Substitutions in a minibinder against a bacterial methylated-DNA--protein-cysteine methyltransferase

The binder covers a surface of bacterial methylated-DNA--protein-cysteine methyltransferase, a DNA repair enzyme, where a helix rich in alanine and glycine is flanked by loops bearing arginines and accessible backbone groups. All effects on binding described here, like the structures behind them, are computed by a structure prediction model and have not been measured in a laboratory.

Target sequence: MIEWTEICLTDDLTVRLVTSKLGLRAINFRLSEPVEGERNDSNPIARETARQLAAYFDGRLRSFDLALDLQGTAFQTRVWRELERIPYGKTRSYLQIAEAIASPKAVRAVGAANGANPIPIVIPCHRVIGSTGRLVGYGGGLPLKKRLLTLEGALALDLRW

Starting design, 73 residues: SEQQEREDAEQEEHYREEFAYLDEEGEWVPEDVEAMLETPRHMLANPDYYGLSPRVIEEIEDFVARLERIRAQ

The binder's first helix runs from target Arg30 to target Tyr94 and Arg134. Its second helix meets target Arg108, Ala112 and Gln76, and the following loop reaches target Gln71 and Arg30. Each variant is made from, and compared with, the working design, meaning the best so far. Substituted residues always belong to the binder, and their contact partners to the target.

Thr39Ile/Leu52Phe alters a second-helix threonine that hydrogen bonds to target Gln76 and rests on Ala112, and a loop leucine that grazes Arg30. The pair is predicted to be strongly deleterious. No reliable binding pose emerges, so the lost hydrogen bond and the added bulk are only possible causes.

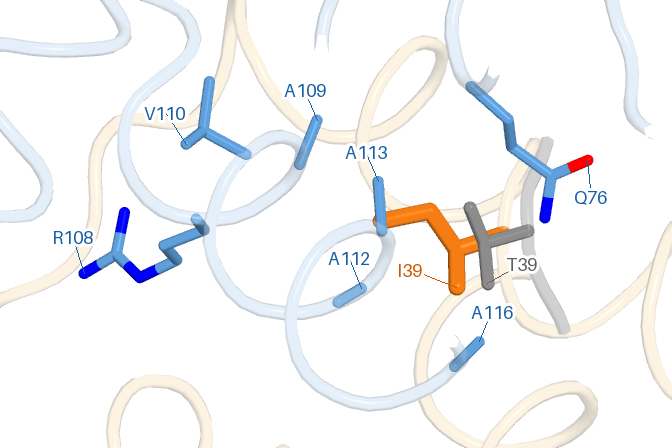
Thr39Ile overlaid on the earlier pose near target Gln76 and Ala112, with the old side chain gray, the new one orange and target residues blue. These views use one predicted model apiece and draw its polar contacts as dashes; the text counts only contacts that most of the models share.

Glu18Leu replaces a first-helix glutamate that hydrogen bonds to target Tyr94. It is predicted to be strongly beneficial and becomes the working design. The leucine lightly touches target Gly111, Ala112, Gly115 and Val136, while binder His42 loses its bond to Gln76. This largely nonpolar patch probably accepts leucine more readily than a carboxylate, which is costly to strip of water.

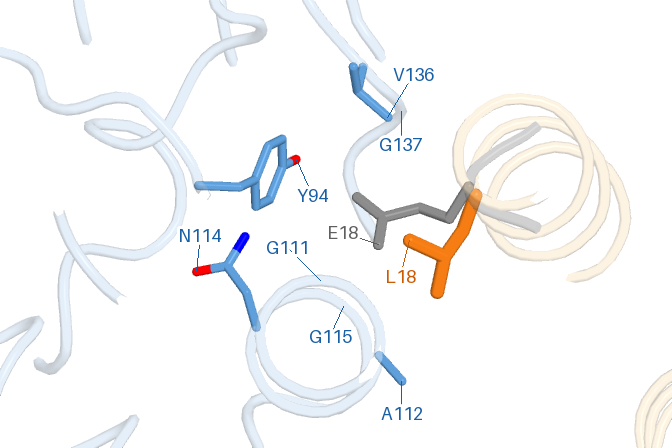
Glu18Leu with target Tyr94, Gly111, Ala112, Gly115 and Val136.

Glu24Phe/Tyr49Phe/Tyr50His changes a first-helix glutamate salt-bridged to target Arg134 and two loop tyrosines, hydrogen bonded to the Gln71 backbone and to Gln76, respectively. A strongly deleterious effect is predicted. The binder shifts, placing Phe24 against target Tyr94, Val107 and Arg108, Phe49 against Pro34, and His50 near Glu33. Removing these polar anchors together may free it to slide.

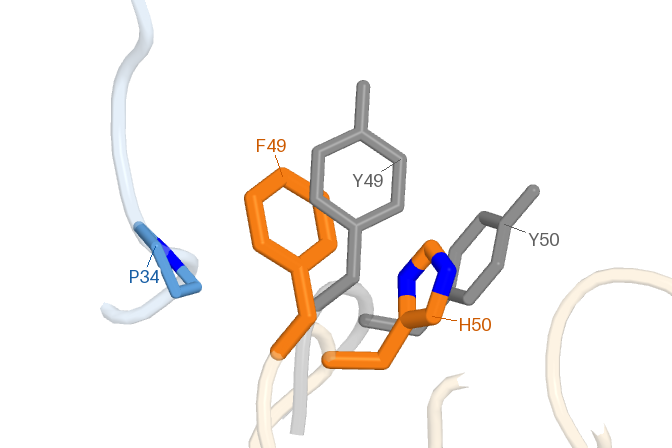
Tyr49Phe/Tyr50His near target Pro34, with the old binder overlaid on the new pose.

In Glu25Met/Gly51Asn, the original glutamate ends the first helix against target Arg108, and the loop glycine bonds through its backbone to Arg30. The variant is predicted to be beneficial, and both substitutions are carried forward. Met25 contacts target Val107 as well as Arg108. Asn51 keeps the backbone bond, adds hydrogen bonds to Arg30 and lies against Asn28. Either the wider nonpolar contact or the added bonds could account for the gain.

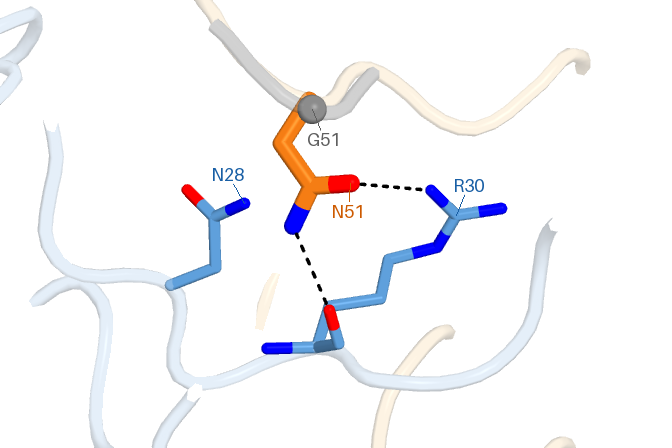
Gly51Asn with target Asn28 and Arg30.

Gln4Arg lies near the binder's amino terminus, where glutamine skims the target loop from Arg30 to Glu33. The prediction is neutral, and the working design stands. Arginine settles against target Ser32, a contact perhaps too peripheral to matter.

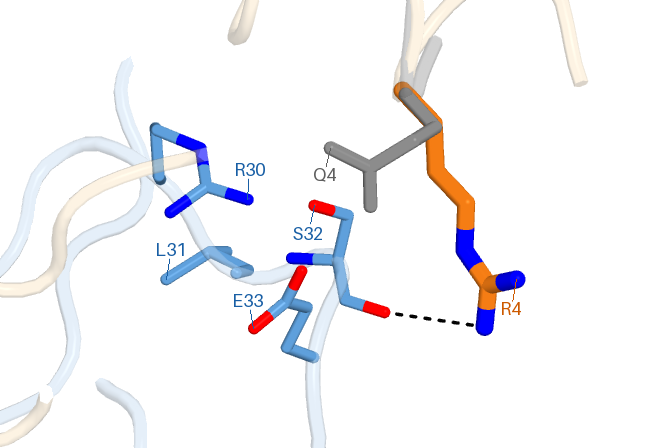
Gln4Arg beside target Arg30, Leu31, Ser32 and Glu33.

Gln11Ser/Tyr50Arg/Ser53Arg affects two neighbors of target Arg30, first-helix Gln11 and loop Ser53, along with the tyrosine that bonds to Gln76 and covers Ala116. The combination is predicted to be highly deleterious. The binder cannot be placed with confidence, possibly because the new arginines bring positive charge near target Arg30 while an aromatic anchor is lost.

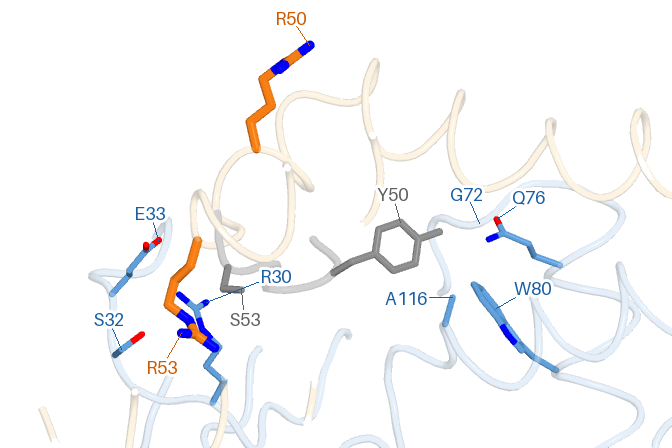
Tyr50Arg/Ser53Arg overlaid on the earlier pose, with target Arg30, Gln76, Trp80 and Ala116.

Tyr15Glu/Asn51Tyr exchanges a first-helix tyrosine that brushes target Gly115 and Ala116, and the asparagine bonded to Arg30. It is predicted to be strongly deleterious. Glu15 makes no persistent contact, and Tyr51 lies against target Asn28 and Val35 but bonds to Arg30 only through its own backbone. Binder His14 also loses Gly115, suggesting that both regions are disturbed.

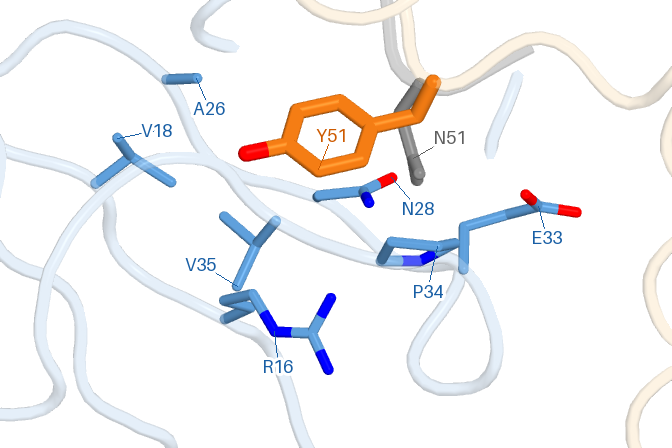
Asn51Tyr with target Asn28, Pro34 and Val35.

Leu18Pro replaces the leucine lying loosely over target Gly111, Ala112, Gly115 and Val136. The predicted effect is severely deleterious. Proline holds no stable contact, the pose moves, and binder Glu7 and Asp8 lose interactions with target Arg30. Lacking an amide hydrogen, proline probably distorts the first helix.

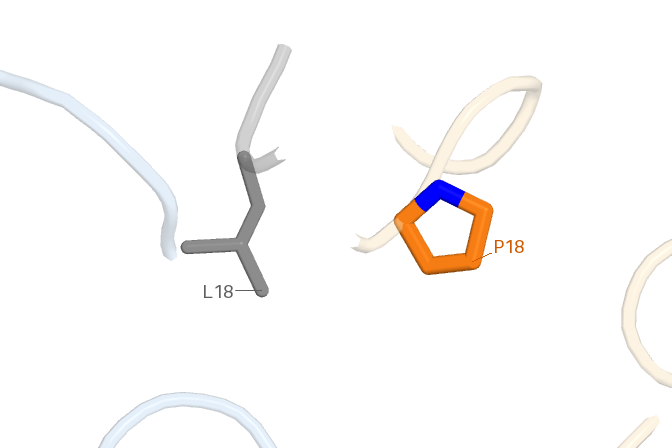
Leu18Pro with the old binder overlaid on the new pose and no target residue close enough to show.

Glu17Asp shortens a first-helix side chain that just reaches target Val136 and Gly137. It is predicted to be neutral and is not retained. Aspartate still grazes Val136, and binder Tyr21 loses contact with Gly130. The extra length appears to contribute little.

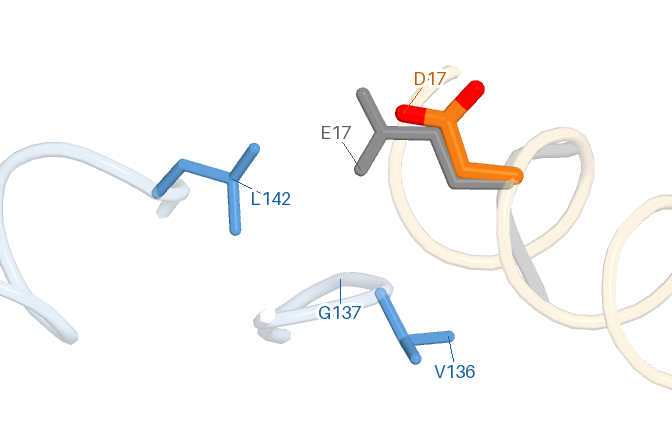
Glu17Asp with target Val136, Gly137 and Leu142.

Leu18Arg/Tyr21Ser/Glu38Phe alters the leucine over the nonpolar patch, a first-helix tyrosine lying against target Tyr94, Gly130, Arg134 and Val136, and a second-helix glutamate bonded to Thr73. Together they are predicted to be strongly deleterious. No dependable pose results. A buried charge at position 18 is a plausible cause, but its effect is not isolated.

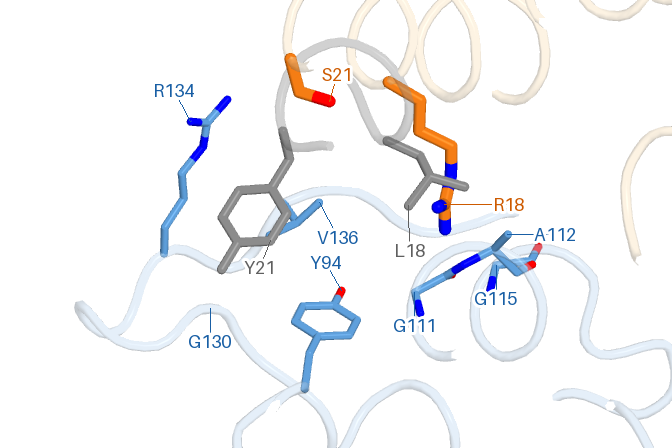
Leu18Arg/Tyr21Ser overlaid on the earlier pose, with target Tyr94, Gly111, Arg134 and Val136.

Gln4Ile puts a branched hydrocarbon in place of the glutamine at the fringe of the target's Arg30 loop. The change is predicted to be neutral, and glutamine stays. Isoleucine makes no lasting contact, which suggests that the interface depends little on this position.

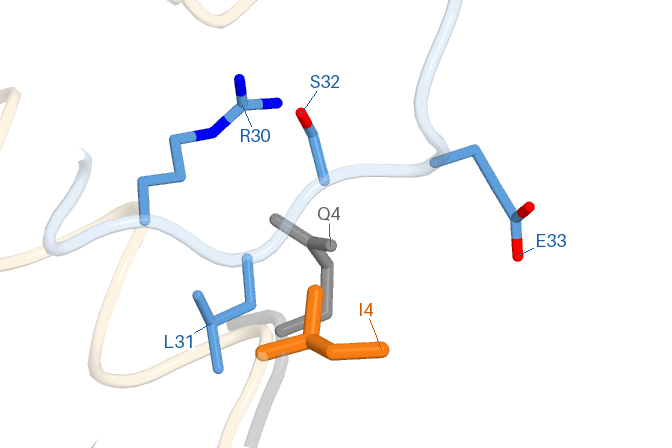
Gln4Ile near target Arg30, Leu31, Ser32 and Glu33.

Glu10Arg/Met36Ile/Pro40Tyr spans both interface helices. Glu10 grazes target Gly140, Met36 rests on Arg108 and Ala112, and Pro40 has no regular partner. Predicted to be beneficial, this variant becomes the working design. Arg10 bonds to the target Phe29 backbone and lies along Gly140 and Gly141, Ile36 meets Arg108 and Ala109, and Tyr40 covers Ala112. The backbones of binder Met25 and Glu27 gain bonds to Arg108. Collectively, these contacts seem to outweigh the lost hydrogen bonds from binder Glu38 to Thr73 and Thr39 to Gln76.

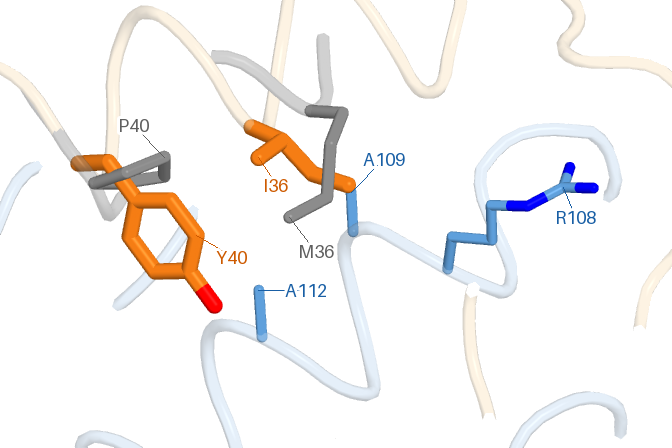
Met36Ile/Pro40Tyr with target Arg108, Ala109 and Ala112.

Glu24Gln/Asp32Ala/Glu38Asp changes three acidic residues. Glu24 pairs with target Arg134, Glu38 brushes Thr73, and second-helix Asp32 forms a salt bridge with Arg108 while bonding to the backbone from Val107 to Ala109. The set is predicted to be deleterious. All three replacements make only faint contacts, and losing the salt bridges and backbone bonds is the likely cost.

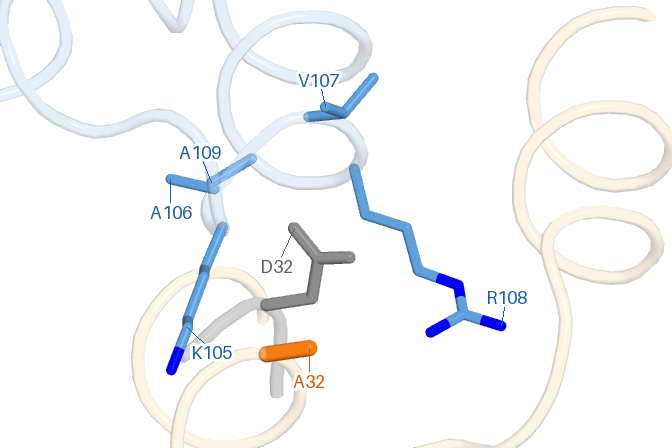
Asp32Ala beside the target segment from Lys105 to Ala109.

Met25Gln/Tyr49His replaces the methionine against target Val107 and Arg108, and the tyrosine against Arg25, Gln71 and Pro118. A neutral effect is predicted, and neither is kept. Gln25 retains the Arg108 interactions, while His49 still bonds to the Gln71 backbone and touches Pro118, which may explain the tolerance.

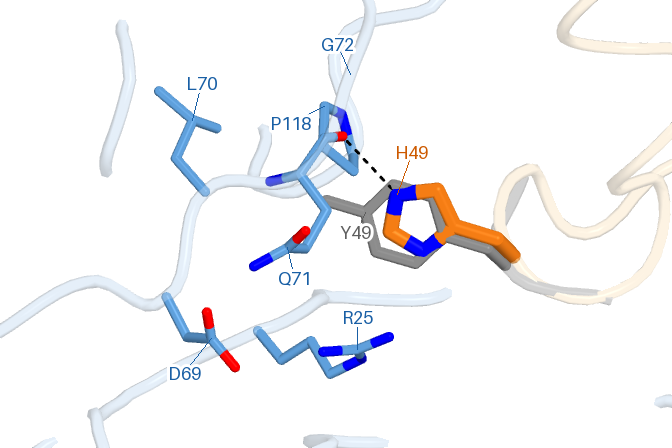
Tyr49His with target Arg25, Gln71 and Pro118.

In His14Phe/Tyr21Glu/Glu27Pro, the original first-helix histidine bonds to the backbones of target Gly115 and Tyr138, the tyrosine contacts Tyr94, Arg134 and Val136, and the loop glutamate's backbone bonds to Arg108. The variant is predicted to be neutral and is set aside. Phe14 lies against target Gly115 and Gly137 to Gly139, Glu21 bonds to Tyr94, and Pro27 preserves the backbone bond. New interactions may offset those lost.

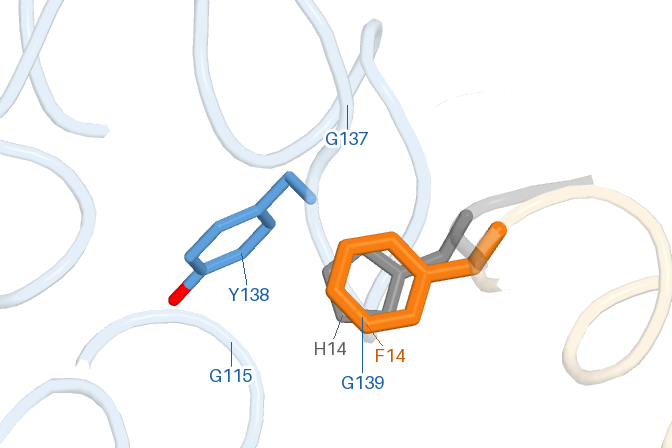
His14Phe with target Gly115, Gly137, Tyr138 and Gly139.

His14Gln changes only the histidine that bridges target Gly115 and Tyr138. Its predicted effect is neutral, so histidine remains. Glutamine keeps the Gly115 bond and lies along Gly137 to Gly139, while binder Glu17 gains a bond to the Gly137 backbone. Covering this loop may matter more than the exact bonding pattern.

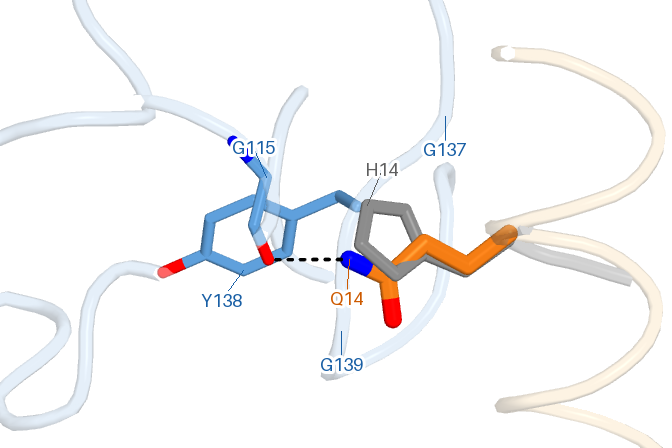
His14Gln against target Gly115 and Gly137 to Gly139.

Tyr21Ser/Tyr49Ile/Asn51Gly trims side chains that engage, respectively, the target's Tyr94 patch, its Gln71 loop, and Asn28 and Arg30. The result is predicted to be deleterious. Ser21 contacts only target Val136, Ile49 scarcely reaches Gln71, and Gly51 keeps just its backbone bond to Arg30. Any of these thinner contacts could contribute.

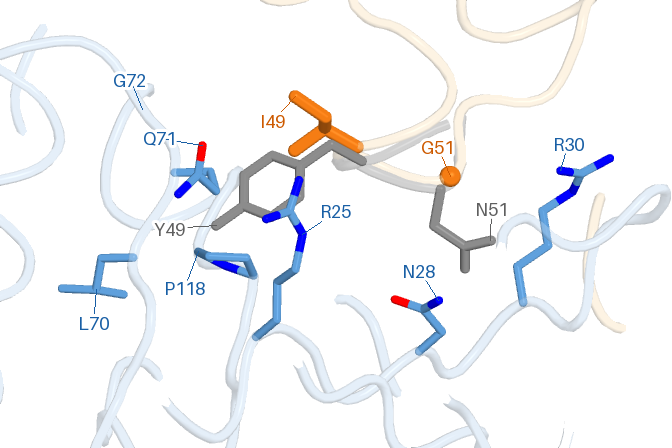
Tyr49Ile/Asn51Gly with target Asn28, Arg30, Gln71 and Pro118.

Gln4Arg/Asp8Asn/Glu27Pro involves a glutamine now resting on target Ser32, a first-helix aspartate salt-bridged to Arg30, and the glutamate whose backbone bonds to Arg108. It is predicted to be neutral and is not adopted. Arg4 and Pro27 maintain the existing contacts, and Asn8 hydrogen bonds to Arg30, apparently an adequate replacement for the charge pair.

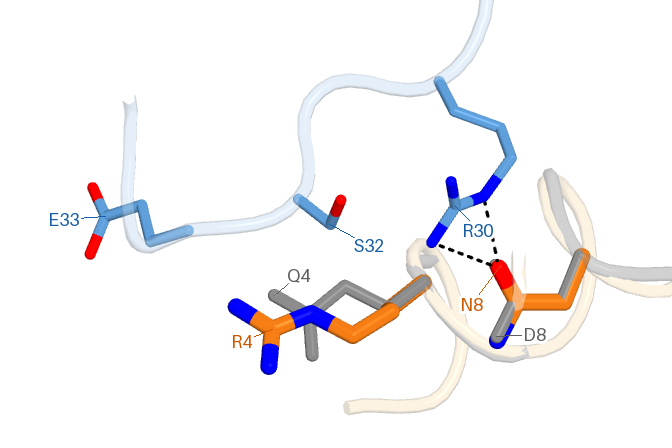
Gln4Arg/Asp8Asn with target Arg30, Ser32 and Glu33.

Asp32Trp replaces the aspartate that holds target Arg108 and the backbone from Val107 to Ala109. The substitution is predicted to be deleterious. Tryptophan lies against target Phe75, Ser103, Lys105 and Ala106 but makes none of the former polar bonds. The start of this target helix probably suits a small carboxylate, which can cap its exposed amides, better than a large ring.

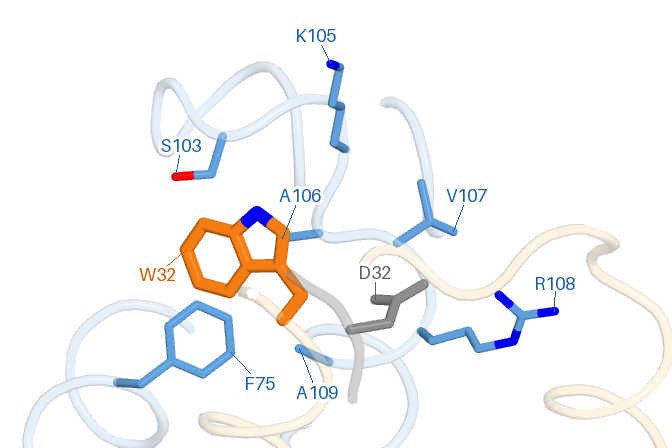
Asp32Trp with target Phe75, Ser103, Lys105, Ala106 and Arg108.

The best design overall carries Glu10Arg/Glu18Leu/Glu25Met/Met36Ile/Pro40Tyr/Gly51Asn. Relative to the start, this set is predicted to be strongly beneficial, and the interface is modelled with confidence.

Final design: SEQQEREDARQEEHYRELFAYLDEMGEWVPEDVEAILETYRHMLANPDYYNLSPRVIEEIEDFVARLERIRAQ

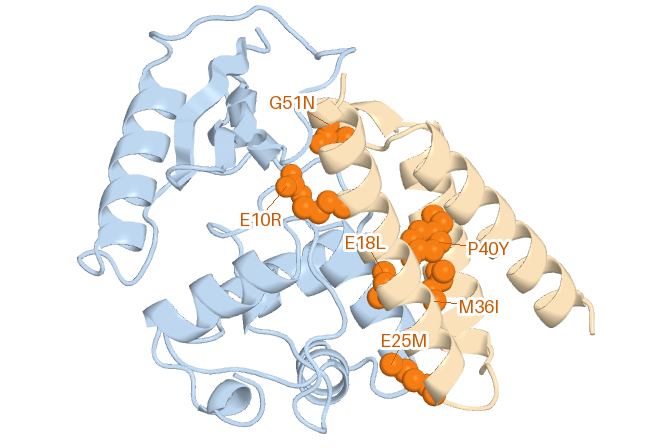
The final complex, with the target pale blue, the binder pale orange and side chains that differ from the start as orange spheres.

For this target, the predictions favor nonpolar cover over the helix bearing Gly111 and Ala112, surrounded by polar anchors. Leucine at binder position 18 has the clearest individual support, whereas Arg10, Met25, Ile36, Tyr40 and Asn51 are favored as parts of combinations. Target Arg108 is best met by a small acidic side chain at binder position 32 and by backbone groups around positions 22 to 27. Grouped substitutions also suggest keeping binder Glu24 opposite target Arg134, a hydrogen-bonding ring at position 49 beside Gln71, Tyr50 at Gln76, and a compact amide at position 51 beside Arg30.

Binder positions 4, 8, 14, 17 and 27 appear more permissive. The predictions disfavor proline at position 18 and a bulky ring in place of Asp32. With less certainty, they also argue against charge at position 18, arginines at positions 50 and 53, and removing several polar anchors at once.